Engineer: The target is a DUF4936 domain-containing protein from Neisseriales, and the binder is a nanobody. These are the two starting sequences.

Target: MTHSLYLYYQVAVPDARLYQTVQALQQELCARCGVSARLLRRRDDPTTWMEVYEGIADDAVFAATLAEAEQRHSIAALSGPRHAEWFQPLDEAGPEP
Starting nanobody: QVQLQESGGGLVQAGGSLRLSCAASGTTSSDYNAGWYRQAPGKERELVASILSNGRTNYADSVKGRFTISRDNAKNTVYLQMNSLKPEDTAVYYCAVAVLVNKDYLEIEAYWGQGTQVTVSS

Folding the sequences together gives this model.
Amino acid sequence: MTHSLYLYYQVAVPDARLYQTVQALQQELCARCGVSARLLRRRDDPTTWMEVYEGIADDAVFAATLAEAEQRHSIAALSGPRHAEWFQPLDEAGPEP
Amino acid sequence: QVQLQESGGGLVQAGGSLRLSCAASGTTSSDYNAGWYRQAPGKERELVASILSNGRTNYADSVKGRFTISRDNAKNTVYLQMNSLKPEDTAVYYCAVAVLVNKDYLEIEAYWGQGTQVTVSS
């Protein structure tokens, strides 16, 4: 079973450095952790960005890797405060393999 | 064409306070997001505080509890109140605003001020 991480923040003023930095961060995490990643913007609010990471096999390892990479890229200086929400698949009662 | 004029910078002793102002001209709309950024010598420009058109605020961790961003829509002005200043707050401070110029394509234009120097002596 793998988990997903939804990471969002408010981009009050656009900055091309932020987009480039998130792309580099996501490419790194995909390569190091085997996750898939997307970068989304709220449909009705162009200031809300969401980074999506899926296929997380070990939450503690991924969280540590993400935190280290965020620090090295100084991403919070560009994005502002980052809000993370962890999700797991809804289990279907009684499905057999 | 939105133009931004920062004011309120200067030299202050550690522990002191300053209030930065950013007056926006070229628009009468208050429907914009704004932010204060800073750049210390040899460092990348970083977000200090932001305020959305709906009033929601965000702060860099390094300034939380010490700095307050606010806006006065009647004066079309954004403020940064800086309390308990530290030498590490020394930087050029820039105001920026973002205006939604095309709702159909969600097109945003960003405008930047020229910067105001804040120097905090120990």

How does the starting design sit on the target?

Analyst: Nothing here has been measured; every structure and every binding effect is computed. Numbering simply counts along each chain, so it isn't a standard antibody scheme.

In the model, the nanobody covers the target loop from V11 to D15 and reaches the loop around P46. Its CDR1 residue N33 makes a side-chain H-bond to the backbone of target A12, and L52 in CDR2 rests on the same alanine. N58, also in CDR2, lies against target P81. In CDR3, A96 and A98 sit against target V13, L106 against P46, and I108 against both P14 and P46. The framework contributes too: Y37 and W112 touch V13, E44 forms a salt bridge with R17, R45 forms one with D15, and L47 pairs backbone to backbone with A77. One blemish is that R45 also lies close to R17, which carries the same charge.

Engineer: Start with N58Q/I108Y, one edit in CDR2 and one in CDR3. Does the pair make the nanobody bind better?

Analyst: Yes, predicted binding goes up. N58 only rests against target P81; Q58 keeps that contact and adds a side-chain H-bond to the backbone of Q10. At 108, isoleucine touches P14 and P46, while tyrosine keeps only P46. The longer, still polar glutamine may account for some of the gain, but the edits come together and can't be separated. Both go into the parent sequence.

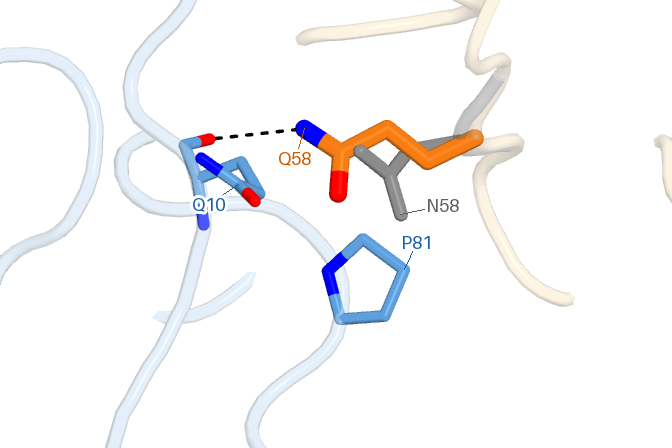
N58Q in close-up, with the old side chain in gray, the new one in orange, and target Q10 and P81 in blue. Each close-up shows one of several predicted models, with close polar atoms joined by dashes; only those that persist from model to model count as bonds in the text.

Engineer: Next is S50K/Y108H. S50 is a small CDR2 residue near target A12, and Y108 is the new tyrosine against P46. Summarise the binding consequence.

Analyst: Strongly reduced binding, by prediction. The model finds no reliable placement for this variant, so there are no new contacts to read. Lysine is much larger than serine and charged, which probably suits the space beside A12 poorly. How much Y108H adds is unknown. The parent sequence keeps S50 and Y108.

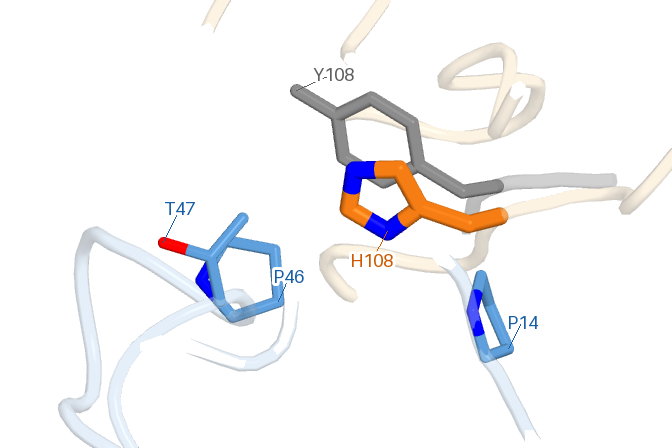
Y108H laid onto the earlier design's pose, with target P14, P46 and T47 in blue.

Engineer: Now L52F alone, in CDR2, where leucine rests on target A12. Is binding impaired?

Analyst: Not at all; it's predicted to be enhanced. F52 still covers A12 and now also reaches Q10, V11 and T47. The likely reason is size: the larger aromatic ring covers more of this mostly nonpolar patch. As the only edit, it takes the credit, and F52 joins the parent sequence.

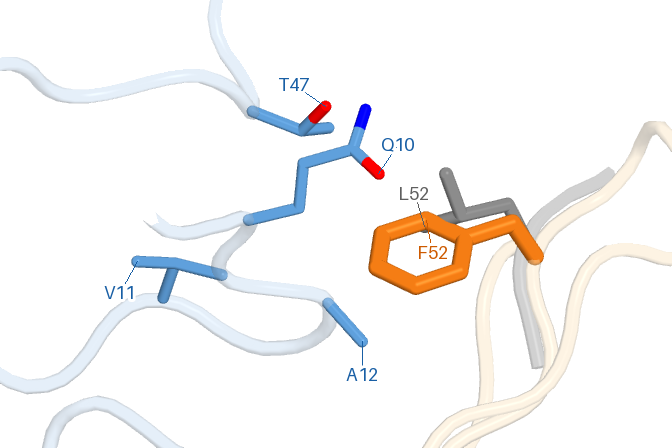
L52F in close-up, with target Q10, V11, A12 and T47 in blue.

Engineer: G35R is another single edit, in CDR1, where the glycine just grazes target V13. Does arginine there improve binding?

Analyst: No, it's predicted to bind worse, even though R35 gains contacts. Its side chain H-bonds to the backbone of Q10 and lies against V11, A12 and V13. N33 regains its H-bond to the backbone of A12, and Y37 gains one to D15. In exchange, F52 loses V11, and Q58 loses both its H-bond to Q10 and its contact with P81. Arginine's bulk probably pushes neighbours out of useful positions. G35 stays in the parent sequence.

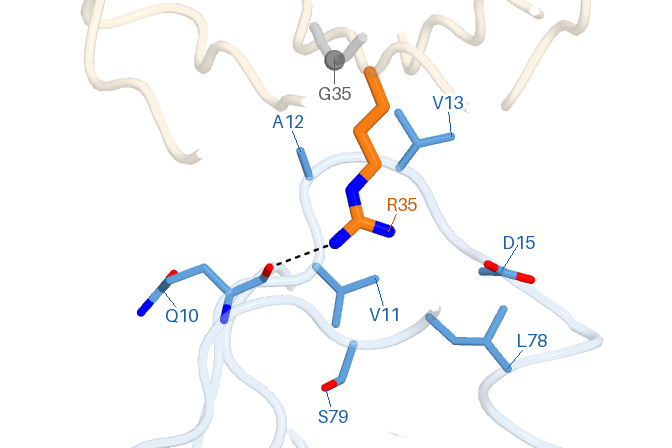
G35R in close-up, with target Q10, V11, A12, V13, D15, L78 and S79 in blue.

Engineer: V97T/Y108N changes two CDR3 positions. V97 lightly meets target V13, and Y108 covers P46. What is the consequence for binding?

Analyst: Essentially unaltered binding, as predicted. T97 keeps the same light touch on V13. N108 gives up P46 but lies against P14 instead, and N33 again H-bonds to the backbone of A12. Those exchanges may roughly cancel out. With no predicted gain, neither edit is carried forward.

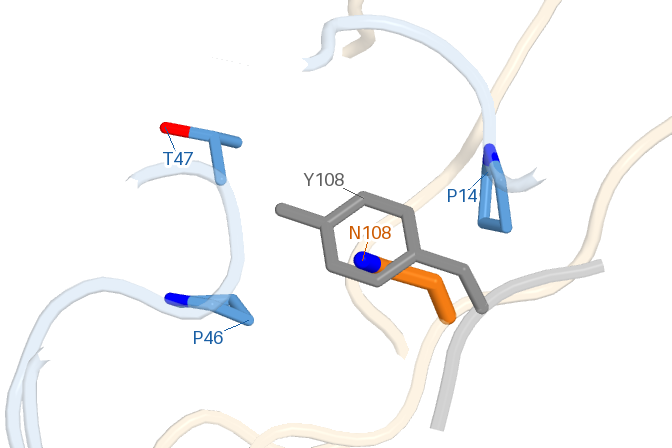
Y108N in close-up, with target P14, P46 and T47 in blue.

Engineer: F52L/A98E returns position 52 to leucine and puts an acid at A98, the CDR3 alanine against target V13. Is binding impaired?

Analyst: Yes, severely, according to the predictions. L52 still meets Q10 and A12 but loses V11 and T47. E98 stays against V13, and Y37 gains an H-bond to that residue's backbone, while L106 lets go of P46. F52L reverses an edit that helps on its own, so some loss is expected from it. The size of the drop suggests A98E adds more, perhaps because a charged group fits poorly against nonpolar V13. The parent sequence keeps F52 and A98.

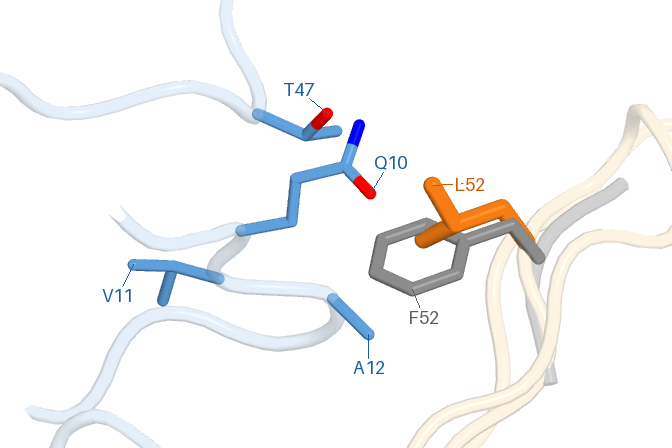
F52L in close-up, with target Q10, V11, A12 and T47 in blue.

Engineer: N33T/R56K is a mild pair. N33 in CDR1 rests on target A12, and R56 in CDR2 H-bonds to Q10. Does binding improve?

Analyst: No, the variant is predicted to bind worse. The listed contacts don't explain why: T33 still rests on A12 and even H-bonds to its backbone, and K56 keeps the H-bond to Q10. Either edit could be responsible. N33 and R56 remain.

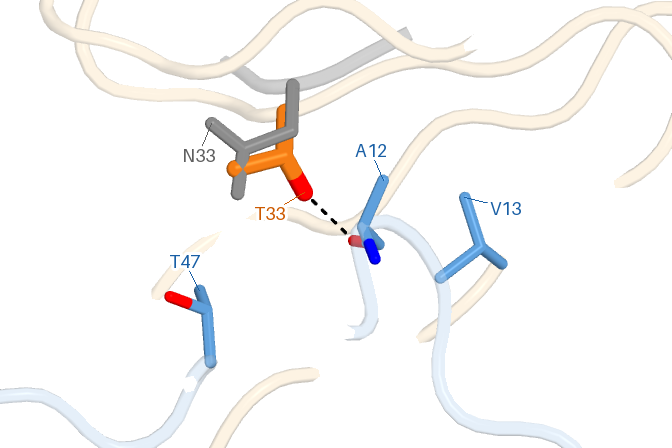
N33T in close-up, with target A12, V13 and T47 in blue.

Engineer: Q58E/V97R adds an acid in CDR2 and a base in CDR3. Q58 currently H-bonds to the backbone of target Q10 and touches P81; V97 only skims V13. Summarise the effect.

Analyst: Predicted binding is about the same. E58 keeps P81 but loses the H-bond to Q10, and R97 skims V13 just as valine did. Either that H-bond is worth little here, or the second edit makes up for its loss; the pair can't tell us which. The parent sequence is unchanged.

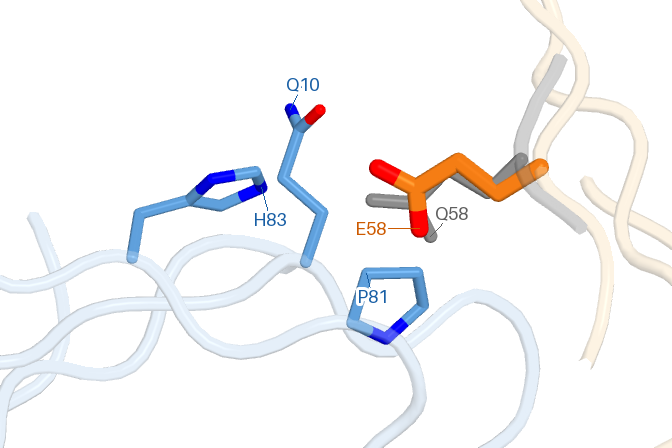
Q58E in close-up, with target Q10, P81 and H83 in blue.

Engineer: G35S/Y108L puts a small polar residue in CDR1 and leucine in CDR3, where Y108 sits on target P46. Is binding impaired?

Analyst: No, the predictions show it enhanced. S35 makes only light contact with A12 and V13. L108 covers both P14 and P46, a sensible match between nonpolar surfaces. Elsewhere, N33 H-bonds to the backbone of A12, and the backbones of Y105 and L106 each H-bond to R41. The price is R56's H-bond to Q10 and Q58's contact with P81. The two edits can't be credited separately, but both enter the parent sequence.

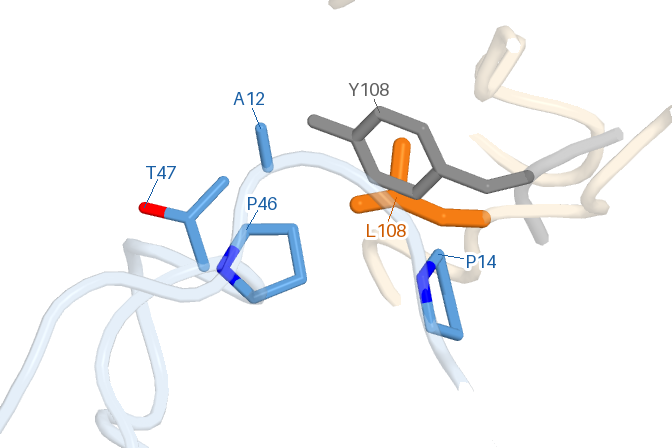
Y108L in close-up, with target A12, P14, P46 and T47 in blue.

Engineer: A34K/E107G is next. A34 in CDR1 lightly meets target A12 and V13, and E107 in CDR3 lies near R41. Does this variant bind better?

Analyst: No, it's predicted to bind far worse. K34 and G107 keep the same light contacts, but neighbouring L106 loses both D44 and P46. R56 regains its H-bond to Q10 and Q58 its contact with P81, evidently not enough to compensate. Removing E107 also takes a negative charge away from positively charged R41, a plausible part of the cost, though A34K may matter as much. Both original residues stay.

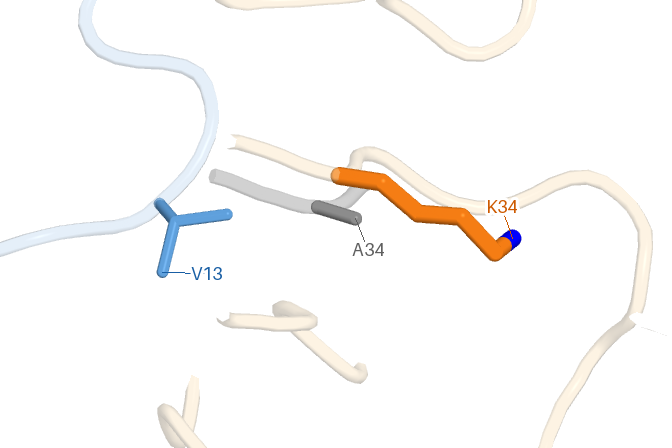
A34K in close-up, with target V13 in blue.

Engineer: S50K/L106T brings back lysine at 50 and trims L106, which touches target D44 and P46 while its backbone H-bonds to R41. What happens to binding?

Analyst: Strongly reduced binding is predicted, again with no dependable placement on the target. Threonine is smaller and more polar than leucine, so it may cover P46 less well. S50K is also present in the other variant that lost its placement, so L106T can't be blamed by itself. S50 and L106 are retained.

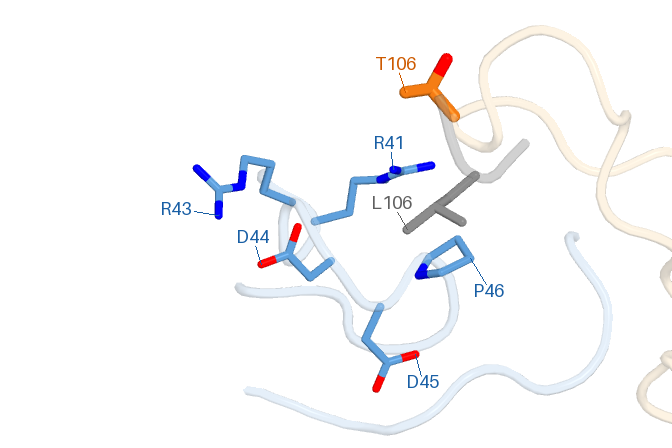
L106T laid onto the earlier design's pose, with target R41, R43, D44, D45 and P46 in blue.

Engineer: A98H/L106E changes two CDR3 contacts, A98 on target V13 and L106 on D44 and P46. Is binding impaired?

Analyst: Yes, badly, on the model's account. H98 touches V13 and P14, but E106 has no lasting contact with the target. Y105 loses its backbone H-bond to R41, and L108 loses P46. R56 and Q58 recover their contacts with Q10 and P81, without rescuing the variant. An acid at 106 is probably unwelcome beside acidic D44, though A98H may contribute. The parent sequence stands.

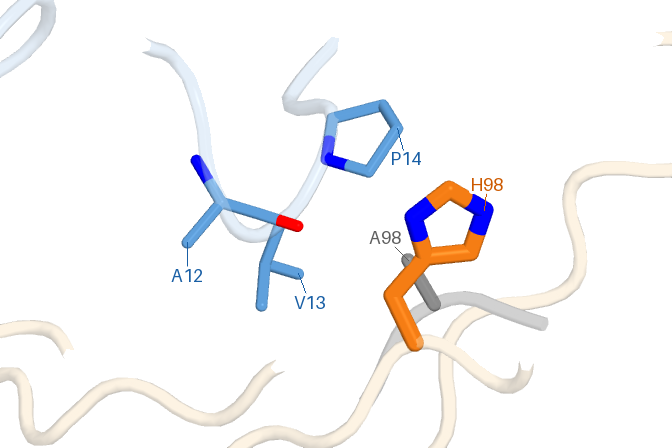
A98H in close-up, with target A12, V13 and P14 in blue.

Engineer: S50I tests position 50 alone, with a nonpolar side chain near target A12. Does it improve binding?

Analyst: No, predicted binding is far worse, and the model can't settle on a placement. This time the blame falls on position 50 itself. Isoleucine is uncharged, so charge can't be the whole problem; its greater bulk is the likelier one. S50 stays.

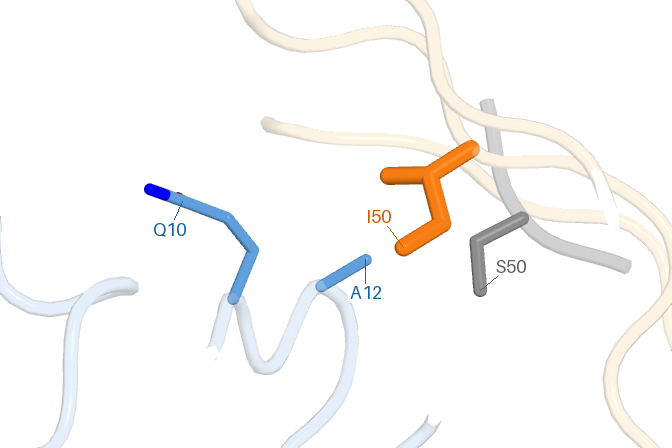
S50I in close-up, with target Q10 and A12 in blue.

Engineer: Y59F/A96L removes a hydroxyl in CDR2, near target P81, and enlarges A96, the CDR3 alanine against V13. Summarise the result.

Analyst: Reduced binding, as predicted. F59 stays near P81 much as before, while L96 touches A12 and V13 only lightly. N33 loses its H-bond to A12, R45 its backbone H-bond to R17, and F52 its contact with V11. R56, Q58 and A98 gain contacts with Q10, P81 and A12 respectively. The larger leucine may disturb a close fit, but Y59F isn't ruled out. Neither edit is kept.

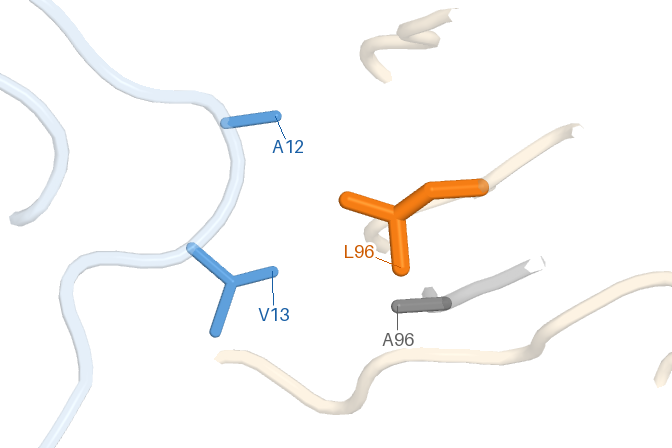
A96L in close-up, with target A12 and V13 in blue.

Engineer: V97N/A98P alters adjacent CDR3 residues, both near target V13. Is binding impaired?

Analyst: Yes, it's predicted to be impaired. N97 keeps the light touch on V13, but P98 only brushes A12, V13 and P14, where alanine sat firmly on V13. F52 also loses T47. Proline is bulkier than alanine and stiffens the backbone, a possible cause, though the edits aren't separated. V97 and A98 remain.

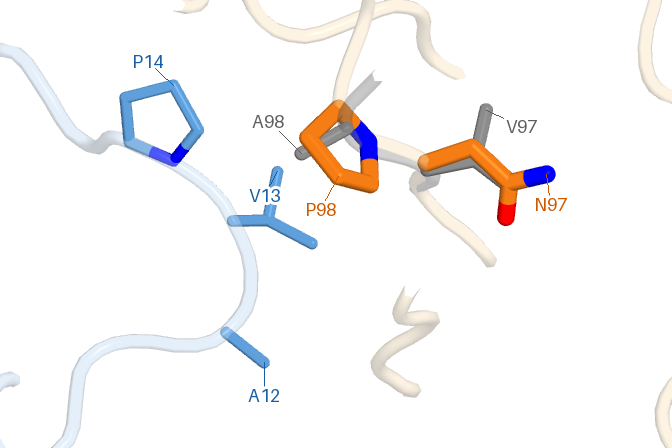
V97N and A98P in close-up, with target A12, V13 and P14 in blue.

Engineer: S35L/S50P replaces two serines that lightly meet target A12, with S35 also near V13. Does that help?

Analyst: No, the prediction is far worse binding, with no trustworthy placement. S50I alone has a similar effect, so S50P could be enough to explain this, again perhaps through size. S35L's share is unknown. Both serines stay.

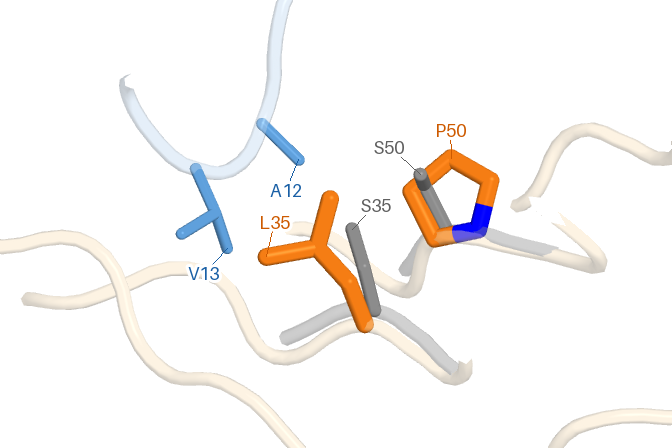
S35L and S50P laid onto the earlier design's pose, with target A12 and V13 in blue.

Engineer: N33L/S50D swaps the asparagine that H-bonds to the backbone of target A12 for leucine, and puts an acid at 50. What is the consequence?

Analyst: Strongly reduced predicted binding, and once more no convincing placement. Leucine can't make N33's side-chain H-bond, which is a plausible loss. Position 50 is changed too, so the damage can't be divided. The parent sequence keeps N33 and S50.

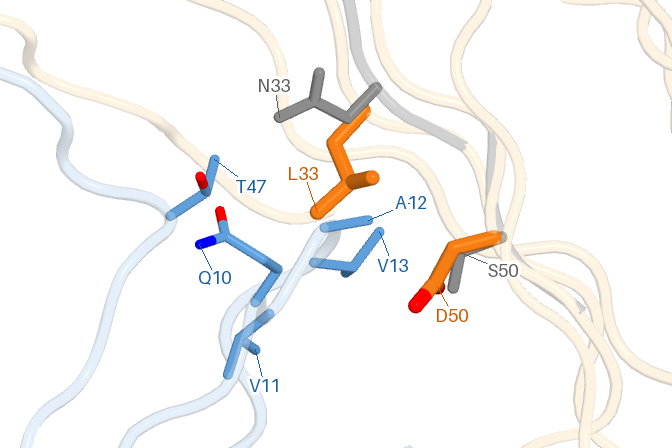
N33L and S50D laid onto the earlier design's pose, with target Q10, V11, A12, V13 and T47 in blue.

Engineer: Which design is the overall best, then?

Analyst: The one from G35S/Y108L. Relative to the starting design it carries G35S, L52F, N58Q and I108L, and it's predicted to bind far better.

Best design: QVQLQESGGGLVQAGGSLRLSCAASGTTSSDYNASWYRQAPGKERELVASIFSNGRTQYADSVKGRFTISRDNAKNTVYLQMNSLKPEDTAVYYCAVAVLVNKDYLELEAYWGQGTQVTVSS

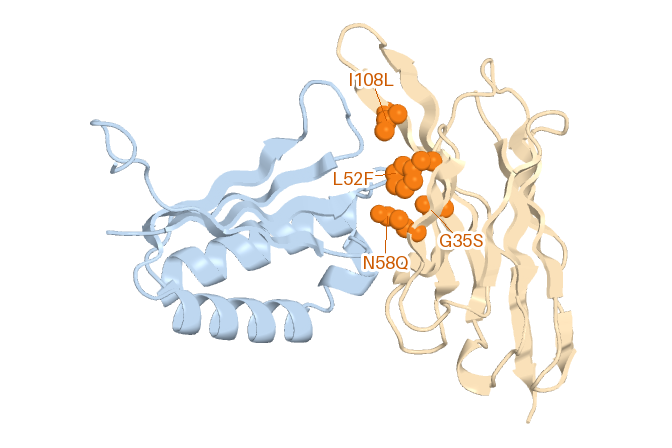
The whole final complex, with the target in pale blue, the nanobody in pale orange, and the side chains that differ from the start as orange spheres.

Engineer: What does this target want from a binder?

Analyst: The predictions favor a close, mostly nonpolar fit over the V11 to P14 loop and P46, held at the edges by polar contacts.

The clearest lesson is at 52, where a large aromatic side chain covers Q10, V11, A12 and T47 better than leucine. Position 50 should stay serine: isoleucine fails alone, and lysine, proline and aspartate all fail in pairs. Position 35 favors something small; arginine hurts alone, while serine appears in a winning pair.

At 33, asparagine is the safe choice, since both replacements tried come with losses. Alanine looks best at 96 and 98, where every larger residue tried accompanies weaker predicted binding. Leucine at 106 suits P46, and threonine or glutamate there coincides with large losses. All of these carry some doubt, because the edits came in pairs.

Position 108 is looser. Leucine is in the best design and touches both prolines, but tyrosine also appears in a winning pair, and asparagine in a neutral one. Glutamine at 58 is reasonable, though its H-bond may not be essential. Position 97 tolerates threonine or arginine in neutral pairs.

In the framework, E44 and R45 offer charges that match R17 and D15, and L47 pairs with A77. No edit tests them, so keeping them rests on their modelled contacts alone. Above all, avoid bulk at 50 and be wary of it at 35, 96 and 98, and don't judge an edit by its new contacts alone: G35R gains several and is still predicted to lose.